# Design review of a minibinder against FliT

The target was protein FliT from Andreprevotia.

Target sequence: MAVPDVSIIVQAMHALAARFNEAVSRGDWQAVFDAMPQWQVLQGQLRDIDWQAMAPAQRDALAQSLRNLQTLVDGLAEHAEAWRPELAALLQGSTTSSKLQQAYR

Starting binder sequence: SEEEKKKKIGIIELQMKFDIAIAEAKMVDGKKNAILENPDKEKVKKAFDELDEIYEKLKKKAEKKAEEEIEKVKNE

Here is the predicted structure of the unmutated complex.
């Protein structure tokens, strides 16, 4: 089966990761969760690419694009990790009093 | 109250979604490294399959943890 243009796949992943980071900067994690299936499809398409058939300059450009993509994904993971203590606190607070929770939101 | 239990369940489900998102980020990192270390087509496919297997284990672990915590909430 013919594999889609590698630069198009990586460009789409880059755009989606940038959208994820923009969404989390405004607190819209639902937008991130809703797009996870598309994210997984793009990752799967990378599996079938014949990287050795590419020209060296094309491979170098894609390697740099992948490193840049990793920087965006690391940022997303960092934001997700920051939520762990906040969710734990919300879980404890919701067993105590919702009025106190509302006062300190 | 039942309203408080529903809130707790929602928070537990959100914890699960964040755990899965972090696992996804680790998979992108691992897949990027597999490509850059040796861009041999068959080695990359094998590495992706191994990483997908790890991802499924992490996802199932997050789902099982959420399921167990939700059961505790329902029994309060």
């Amino acid at each position: 089966m013919a594999v889609p243009d590698v630069s198009i796949i990586v460009q789409a992943m880059h755009a989606l990761a940038a959208r994820f980071n923009e969404a989390v900067s405004r607190g819209d994690w639902q937008a991130v969760f809703d797009a996870m299936p598309q994210w997984q499809v793009l990752q799967g398409q990378l599996r079938d690419i014949d990287w050795q058939a590419m020209a060296p300059a094309q491979r170098d450009a894609l390697a740099q694009s992948l490193r840049n993509l990793q920087t965006l994904v690391d940022g997303l993971a960092e934001h997700a990790e920051a939520w762990r203590p906040e969710l734990a606190a919300l879980l404890q607070g919701s067993t105590t009093s919702s009025k106190l929770q509302q006062a300190y939101r | 109250s039942e309203e408080e239990k529903k809130k707790k369940i929602g928070i537990i489900e959100l914890q699960m979604k964040f755990d899965i998102a972090i696992a996804e980020a680790k998979m992108v990192d691992g897949k990027k490294n597999a490509i850059l270390e040796n861009p041999d087509k068959e080695k990359v496919k094998k590495a992706f399959d191994e990483l997908d297997e790890i991802y499924e284990k992490l996802k199932k672990k997050a789902e099982k943890k959420a399921e167990e915590e939700i059961e505790k909430v329902k029994n309060e």

All structures and outcomes here are computed predictions, untested by experiment.

## Step 1. Positions 11 and 35

Changing binder isoleucine 11 to lysine and isoleucine 35 to alanine made the modelled interface deteriorate sharply. Ile11 had rested against target Leu87, Leu90 and Leu91, and Ile35 against target Trp51 and Leu66. No reliable pose emerged. Adding charge at one hydrophobic patch and removing bulk at another could each have hurt.

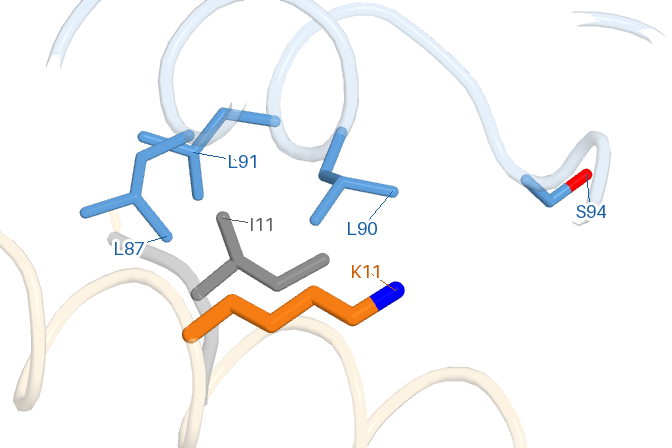
Isoleucine 11 to lysine, with the old side chain gray, the new one orange and target Leu87, Leu90 and Leu91 blue. Only one of the repeated predictions is pictured each time, with dashes for its possible hydrogen bonds; some don't hold up in repeat predictions, and the text doesn't count them.

## Step 2. Positions 14, 15, 22 and 31

Leucine 14 to valine, glutamine 15 to glutamate, isoleucine 22 to leucine and lysine 31 to glycine were together expected to reduce affinity greatly. The original residues had touched target Leu87, Ala80 and Glu81 and hydrogen-bonded to Gln43. The variant could not be placed with confidence; glycine may have weakened its first helix.

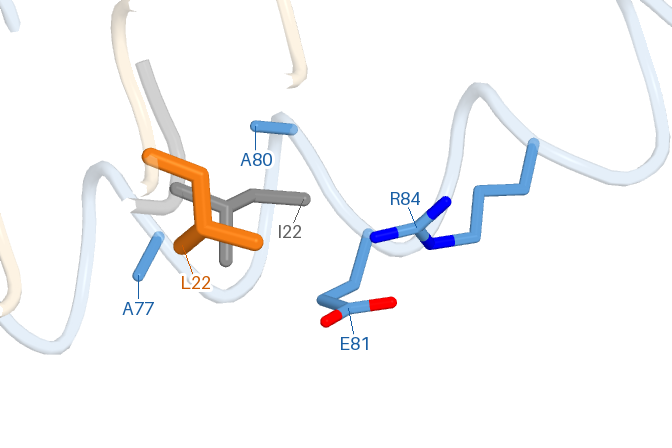
Isoleucine 22 to leucine, overlaid on the earlier pose, near target Ala80 and Glu81.

## Step 3. Positions 18 and 48

The modelled interface deteriorated severely with phenylalanine 18 to tryptophan and phenylalanine 48 to methionine. Binder Phe18 had occupied a pocket of target Trp29, Phe33, Ala80, Trp83 and Leu87, while Phe48, on the binder's second helix, met target Leu46 and Arg47. Tryptophan was possibly too bulky, but there was no dependable pose to inspect.

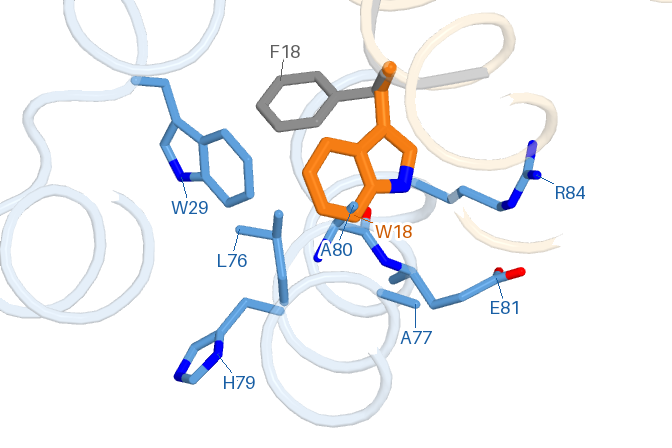
Phenylalanine 18 to tryptophan, overlaid on the earlier pose, near target Trp29 and Ala80.

## Step 4. Positions 11, 12, 36 and 55

This step combined isoleucine 11 to threonine, isoleucine 12 to threonine, leucine 36 to methionine and tyrosine 55 to phenylalanine, and predicted affinity fell steeply. The binder adopted a different pose: Thr11 lay by target Gln43, Leu46 and Leu66, and Thr12 had no stable partner. Position 36 moved from target Ala63 to Tyr104, and position 55 from target Gln40 to Arg84. Smaller, polar threonines may have released the target's leucine patch.

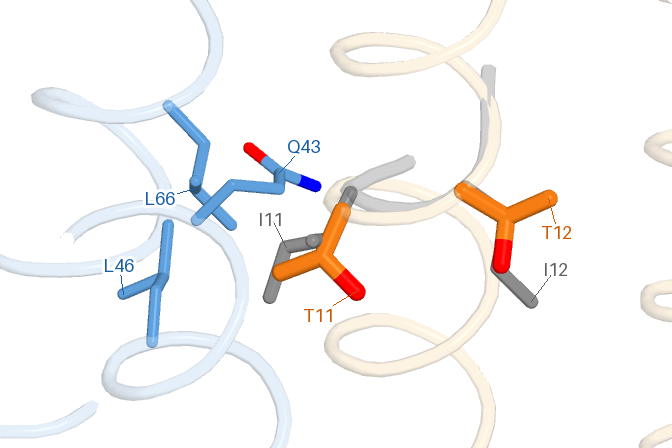
Isoleucines 11 and 12 to threonine, with the old binder overlaid on the new pose, near target Gln43, Leu46 and Leu66.

## Step 5. Positions 18, 24, 36 and 44

Phenylalanine 18 to tryptophan, glutamate 24 to aspartate, leucine 36 to tryptophan and valine 44 to isoleucine left the modelled interface far worse. Binder Glu24 had hydrogen-bonded to target Gln40 and Gln43, which a shorter aspartate might not reach. No trustworthy pose resulted, as in step 3, adding to the suspicion against Trp18.

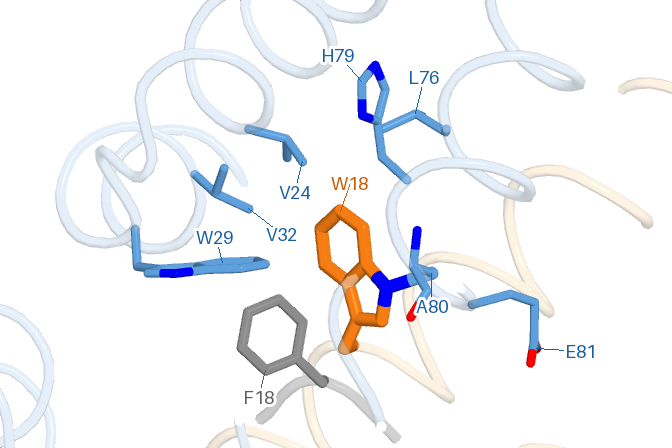
Phenylalanine 18 to tryptophan near target Trp29, Val32 and Ala80.

## Step 6. Positions 29 and 32

With aspartate 29 to arginine and lysine 32 to isoleucine, the modelled interface improved, and this variant became the current lead. Arg29 stayed against target Gln70 and added a salt bridge to Asp74. Ile32 gave up lysine's hydrogen bond to target Gln70 and its contact with Arg67, but reached Leu69 alongside Leu66. Either charge pairing or better hydrophobic contact could explain the gain.

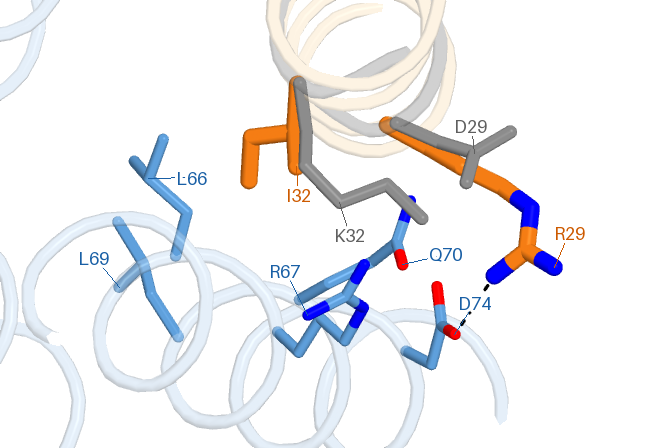
Lysine 32 to isoleucine and aspartate 29 to arginine beside target Leu66, Leu69, Gln70 and Asp74.

## Step 7. Positions 22 and 36

Isoleucine 22 to histidine with leucine 36 to isoleucine was expected to reduce affinity. His22 touched target Ala77 and hydrogen-bonded to Glu81 but lost Ala80 and Arg84; Ile36 kept target Ala63 and added Arg67. The new hydrogen bond perhaps failed to repay the cost of partly burying a polar ring.

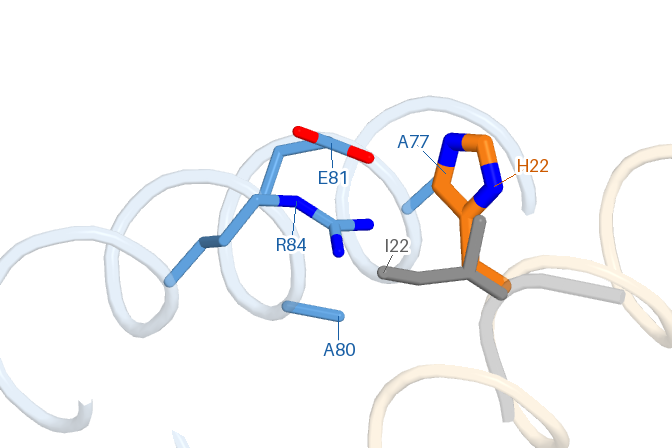
Isoleucine 22 to histidine near target Ala77, Ala80, Glu81 and Arg84.

## Step 8. Positions 14, 36, 39 and 55

The replacements were leucine 14 to methionine, leucine 36 to lysine, proline 39 to leucine and tyrosine 55 to serine, and the modelled interface deteriorated. Met14 retained target Phe33 and Leu87, and loop position 39 remained peripheral. Lys36 left target Ala63 for Arg67 and Gln70, while Ser55 lost tyrosine's hydrogen bond to target Gln40. Binder Glu24 also parted from target Trp39, so the cost may have been shared.

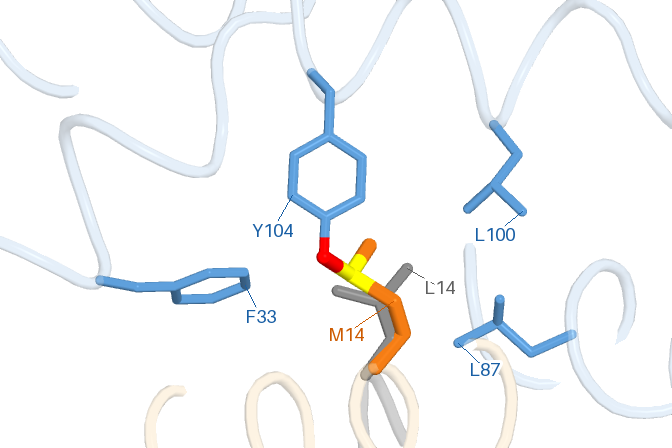
Leucine 14 to methionine beside target Phe33 and Leu87.

## Step 9. Positions 22 and 48

Isoleucine 22 to leucine and phenylalanine 48 to tyrosine left predicted affinity essentially unchanged and were not kept. Leu22 still covered target Ala80 and Glu81. Tyr48 preserved the ring's contacts and hydrogen-bonded to the backbone of target Gln43. This tolerance suggested that Leu22 had not been the main problem in step 2.

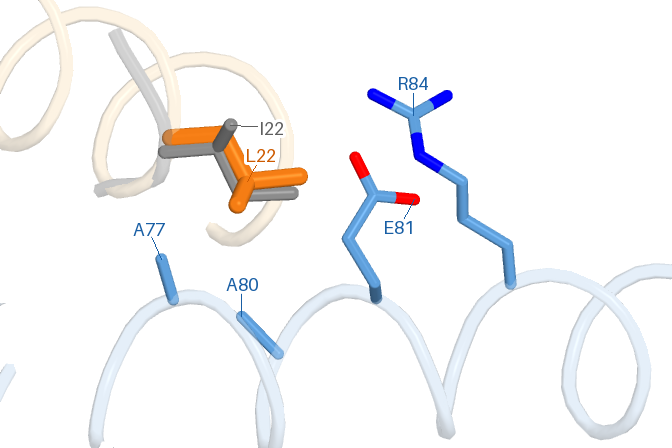
Isoleucine 22 to leucine near target Ala77, Ala80 and Glu81.

## Step 10. Positions 8 and 14

After lysine 8 to histidine and leucine 14 to glutamate, the modelled interface deteriorated. His8 maintained contact with target Leu91, whereas Glu14 lost target Phe33 and only grazed Leu87 and Tyr104. A carboxylate facing this hydrophobic surface was the likelier cause.

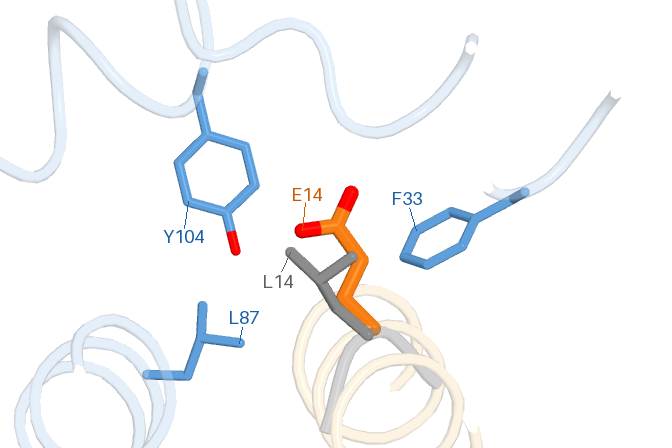
Leucine 14 to glutamate near target Phe33, Leu87 and Tyr104.

## Step 11. Positions 18 and 29

Phenylalanine 18 to isoleucine and arginine 29 to leucine were expected to enhance affinity, and both entered the current lead. Ile18 retained only Trp29 and Ala80 of the target pocket. Leu29 exchanged the salt bridge for packing along target Gln70, Val73 and Asp74. Binder Leu14 also reached target Trp29, and binder Lys26 paired with target Glu81. With losses as well as gains, the contacts did not clearly explain the result.

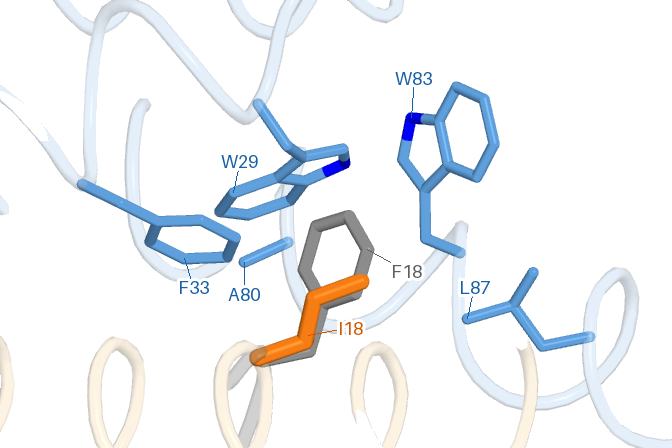
Phenylalanine 18 to isoleucine among target Trp29, Phe33, Ala80 and Trp83.

## Step 12. Positions 18, 19, 21 and 29

Isoleucine 18 to leucine, aspartate 19 to glutamate, alanine 21 to valine and leucine 29 to arginine improved the modelled interface, giving a new current lead. Leu18 engaged target Trp29, Phe33 and Trp83, and Val21 reached target Leu76, where alanine had made little contact. Glu19 preserved the salt bridge to target Arg84, and Arg29 restored the one to target Asp74. Better filling of the hydrophobic surface plausibly helped, though no replacement was isolated.

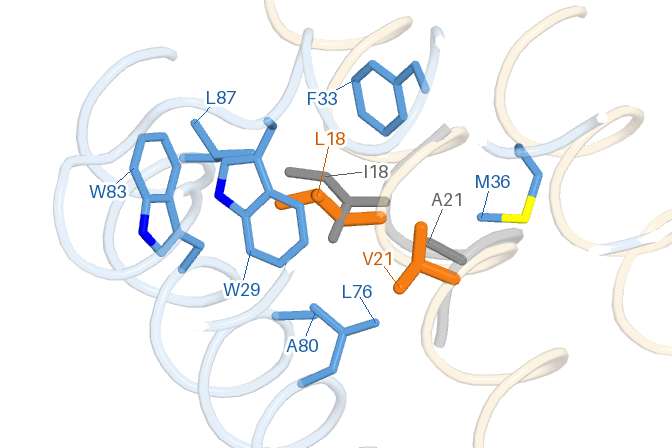
Isoleucine 18 to leucine and alanine 21 to valine near target Trp29, Phe33, Leu76 and Trp83.

## Step 13. Positions 24 and 31

With glutamate 24 to valine and lysine 31 to glutamate, predicted affinity held steady and the current lead stood. Val24 touched target Met36 but surrendered hydrogen bonds to Trp39, Gln40 and Gln43. Glu31 kept the bond to target Gln43 and formed a salt bridge with Arg47, while binder Asp49 lost its own. These changes seemingly cancelled.

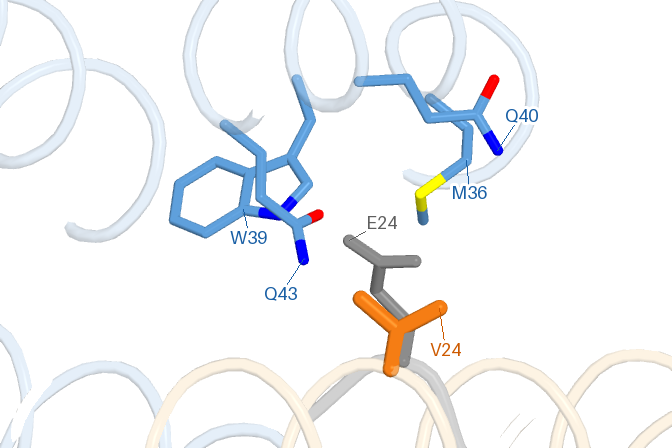
Glutamate 24 to valine near target Met36, Trp39, Gln40 and Gln43.

## Step 14. Positions 18, 25, 31 and 45

Leucine 18 to glutamate, alanine 25 to leucine, lysine 31 to glutamate and lysine 45 to arginine were expected to reduce affinity. Glu18 lay among target Trp29, Trp83 and Leu87, bonding to the Arg84 backbone. Leu25 added target Val73 and Leu76, and Arg45 made no lasting contact. Since Glu31 had been tolerated in step 13, burying a charge at 18 seemed the likeliest penalty, although crowding at 25 remained possible.

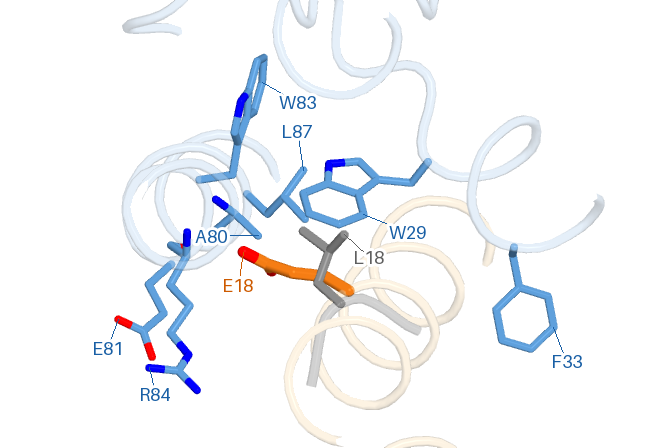
Leucine 18 to glutamate among target Trp29, Trp83, Arg84 and Leu87.

## Step 15. Positions 8 and 45

Lysine 8 to arginine and lysine 45 to leucine made no appreciable difference to the modelled interface and were not carried forward. Arg8 stayed on target Leu91 without lysine's hydrogen bond to Thr95, and Leu45 leaned on target Arg47, which lysine had only brushed.

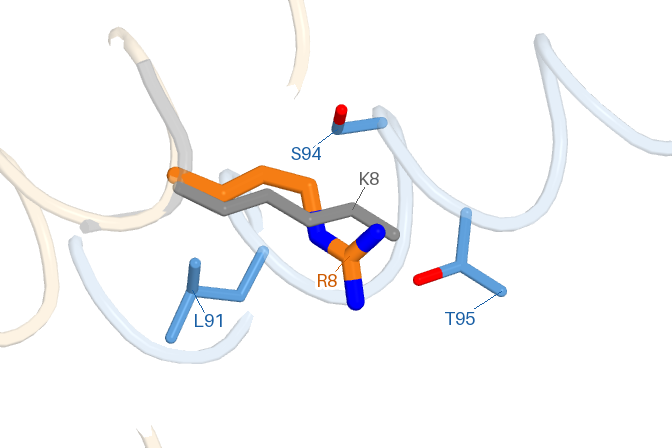
Lysine 8 to arginine beside target Leu91, Ser94 and Thr95.

## Step 16. Positions 14 and 52

Leucine 14 to histidine and aspartate 52 to tryptophan gave about the same predicted affinity, so neither was retained. His14 kept target Leu87 and traded Phe33 and Trp83 for Trp29. Trp52 met target Gln40 in place of the salt bridge to Arg47. A largely neutral ring perhaps suited position 14 better than glutamate had.

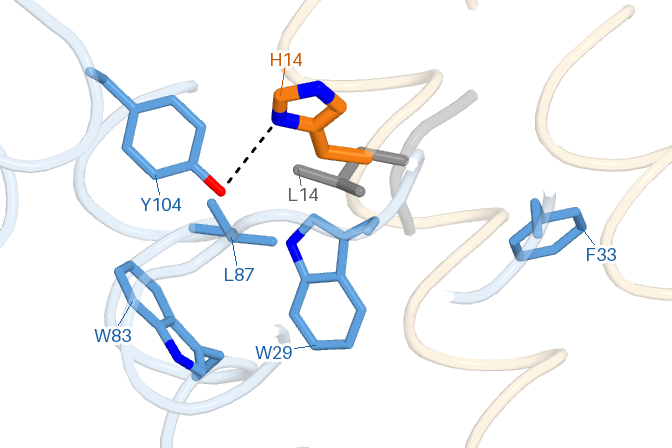
Leucine 14 to histidine near target Trp29, Phe33, Trp83 and Leu87.

## The best design and what the target favors

The step 12 design was best overall, with a modelled interface far better than the starting one. It carried Leu18, Glu19, Val21, Arg29 and Ile32 as its replacements.

Final sequence: SEEEKKKKIGIIELQMKLEIVIAEAKMVRGKINAILENPDKEKVKKAFDELDEIYEKLKKKAEKKAEEEIEKVKNE

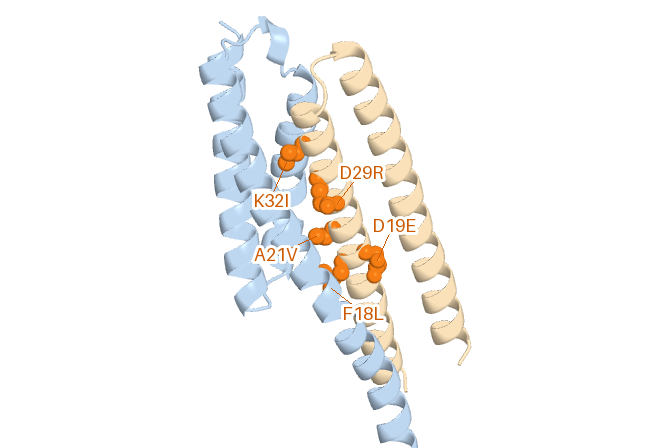
The final complex, with the target pale blue, the binder pale orange and side chains that differ from the start as orange spheres.

The predictions favored a long hydrophobic face on the binder's first helix: Ile11 and Ile12 against the target's leucine patch, Leu14 and Leu18 against its aromatic pocket, Val21 by target Leu76, isoleucine or leucine at 22, and Ile32 and Ile35 around target Leu66. Complementary charges flanked that face, with Glu19 opposite target Arg84 and Arg29 opposite target Asp74, although leucine also served at 29. The second helix presented an aromatic ring at 48 and acidic side chains to target Arg47.

Positions 8, 24, 31, 45 and 52 tolerated some paired replacements without a predicted gain. The predictions disfavored variants with tryptophan at 18, glutamate at 14 or 18, histidine at 22, glycine at 31, or polar residues at 11 and 12. Each came with other replacements, so these are combinations to avoid more than firm rules for single residues.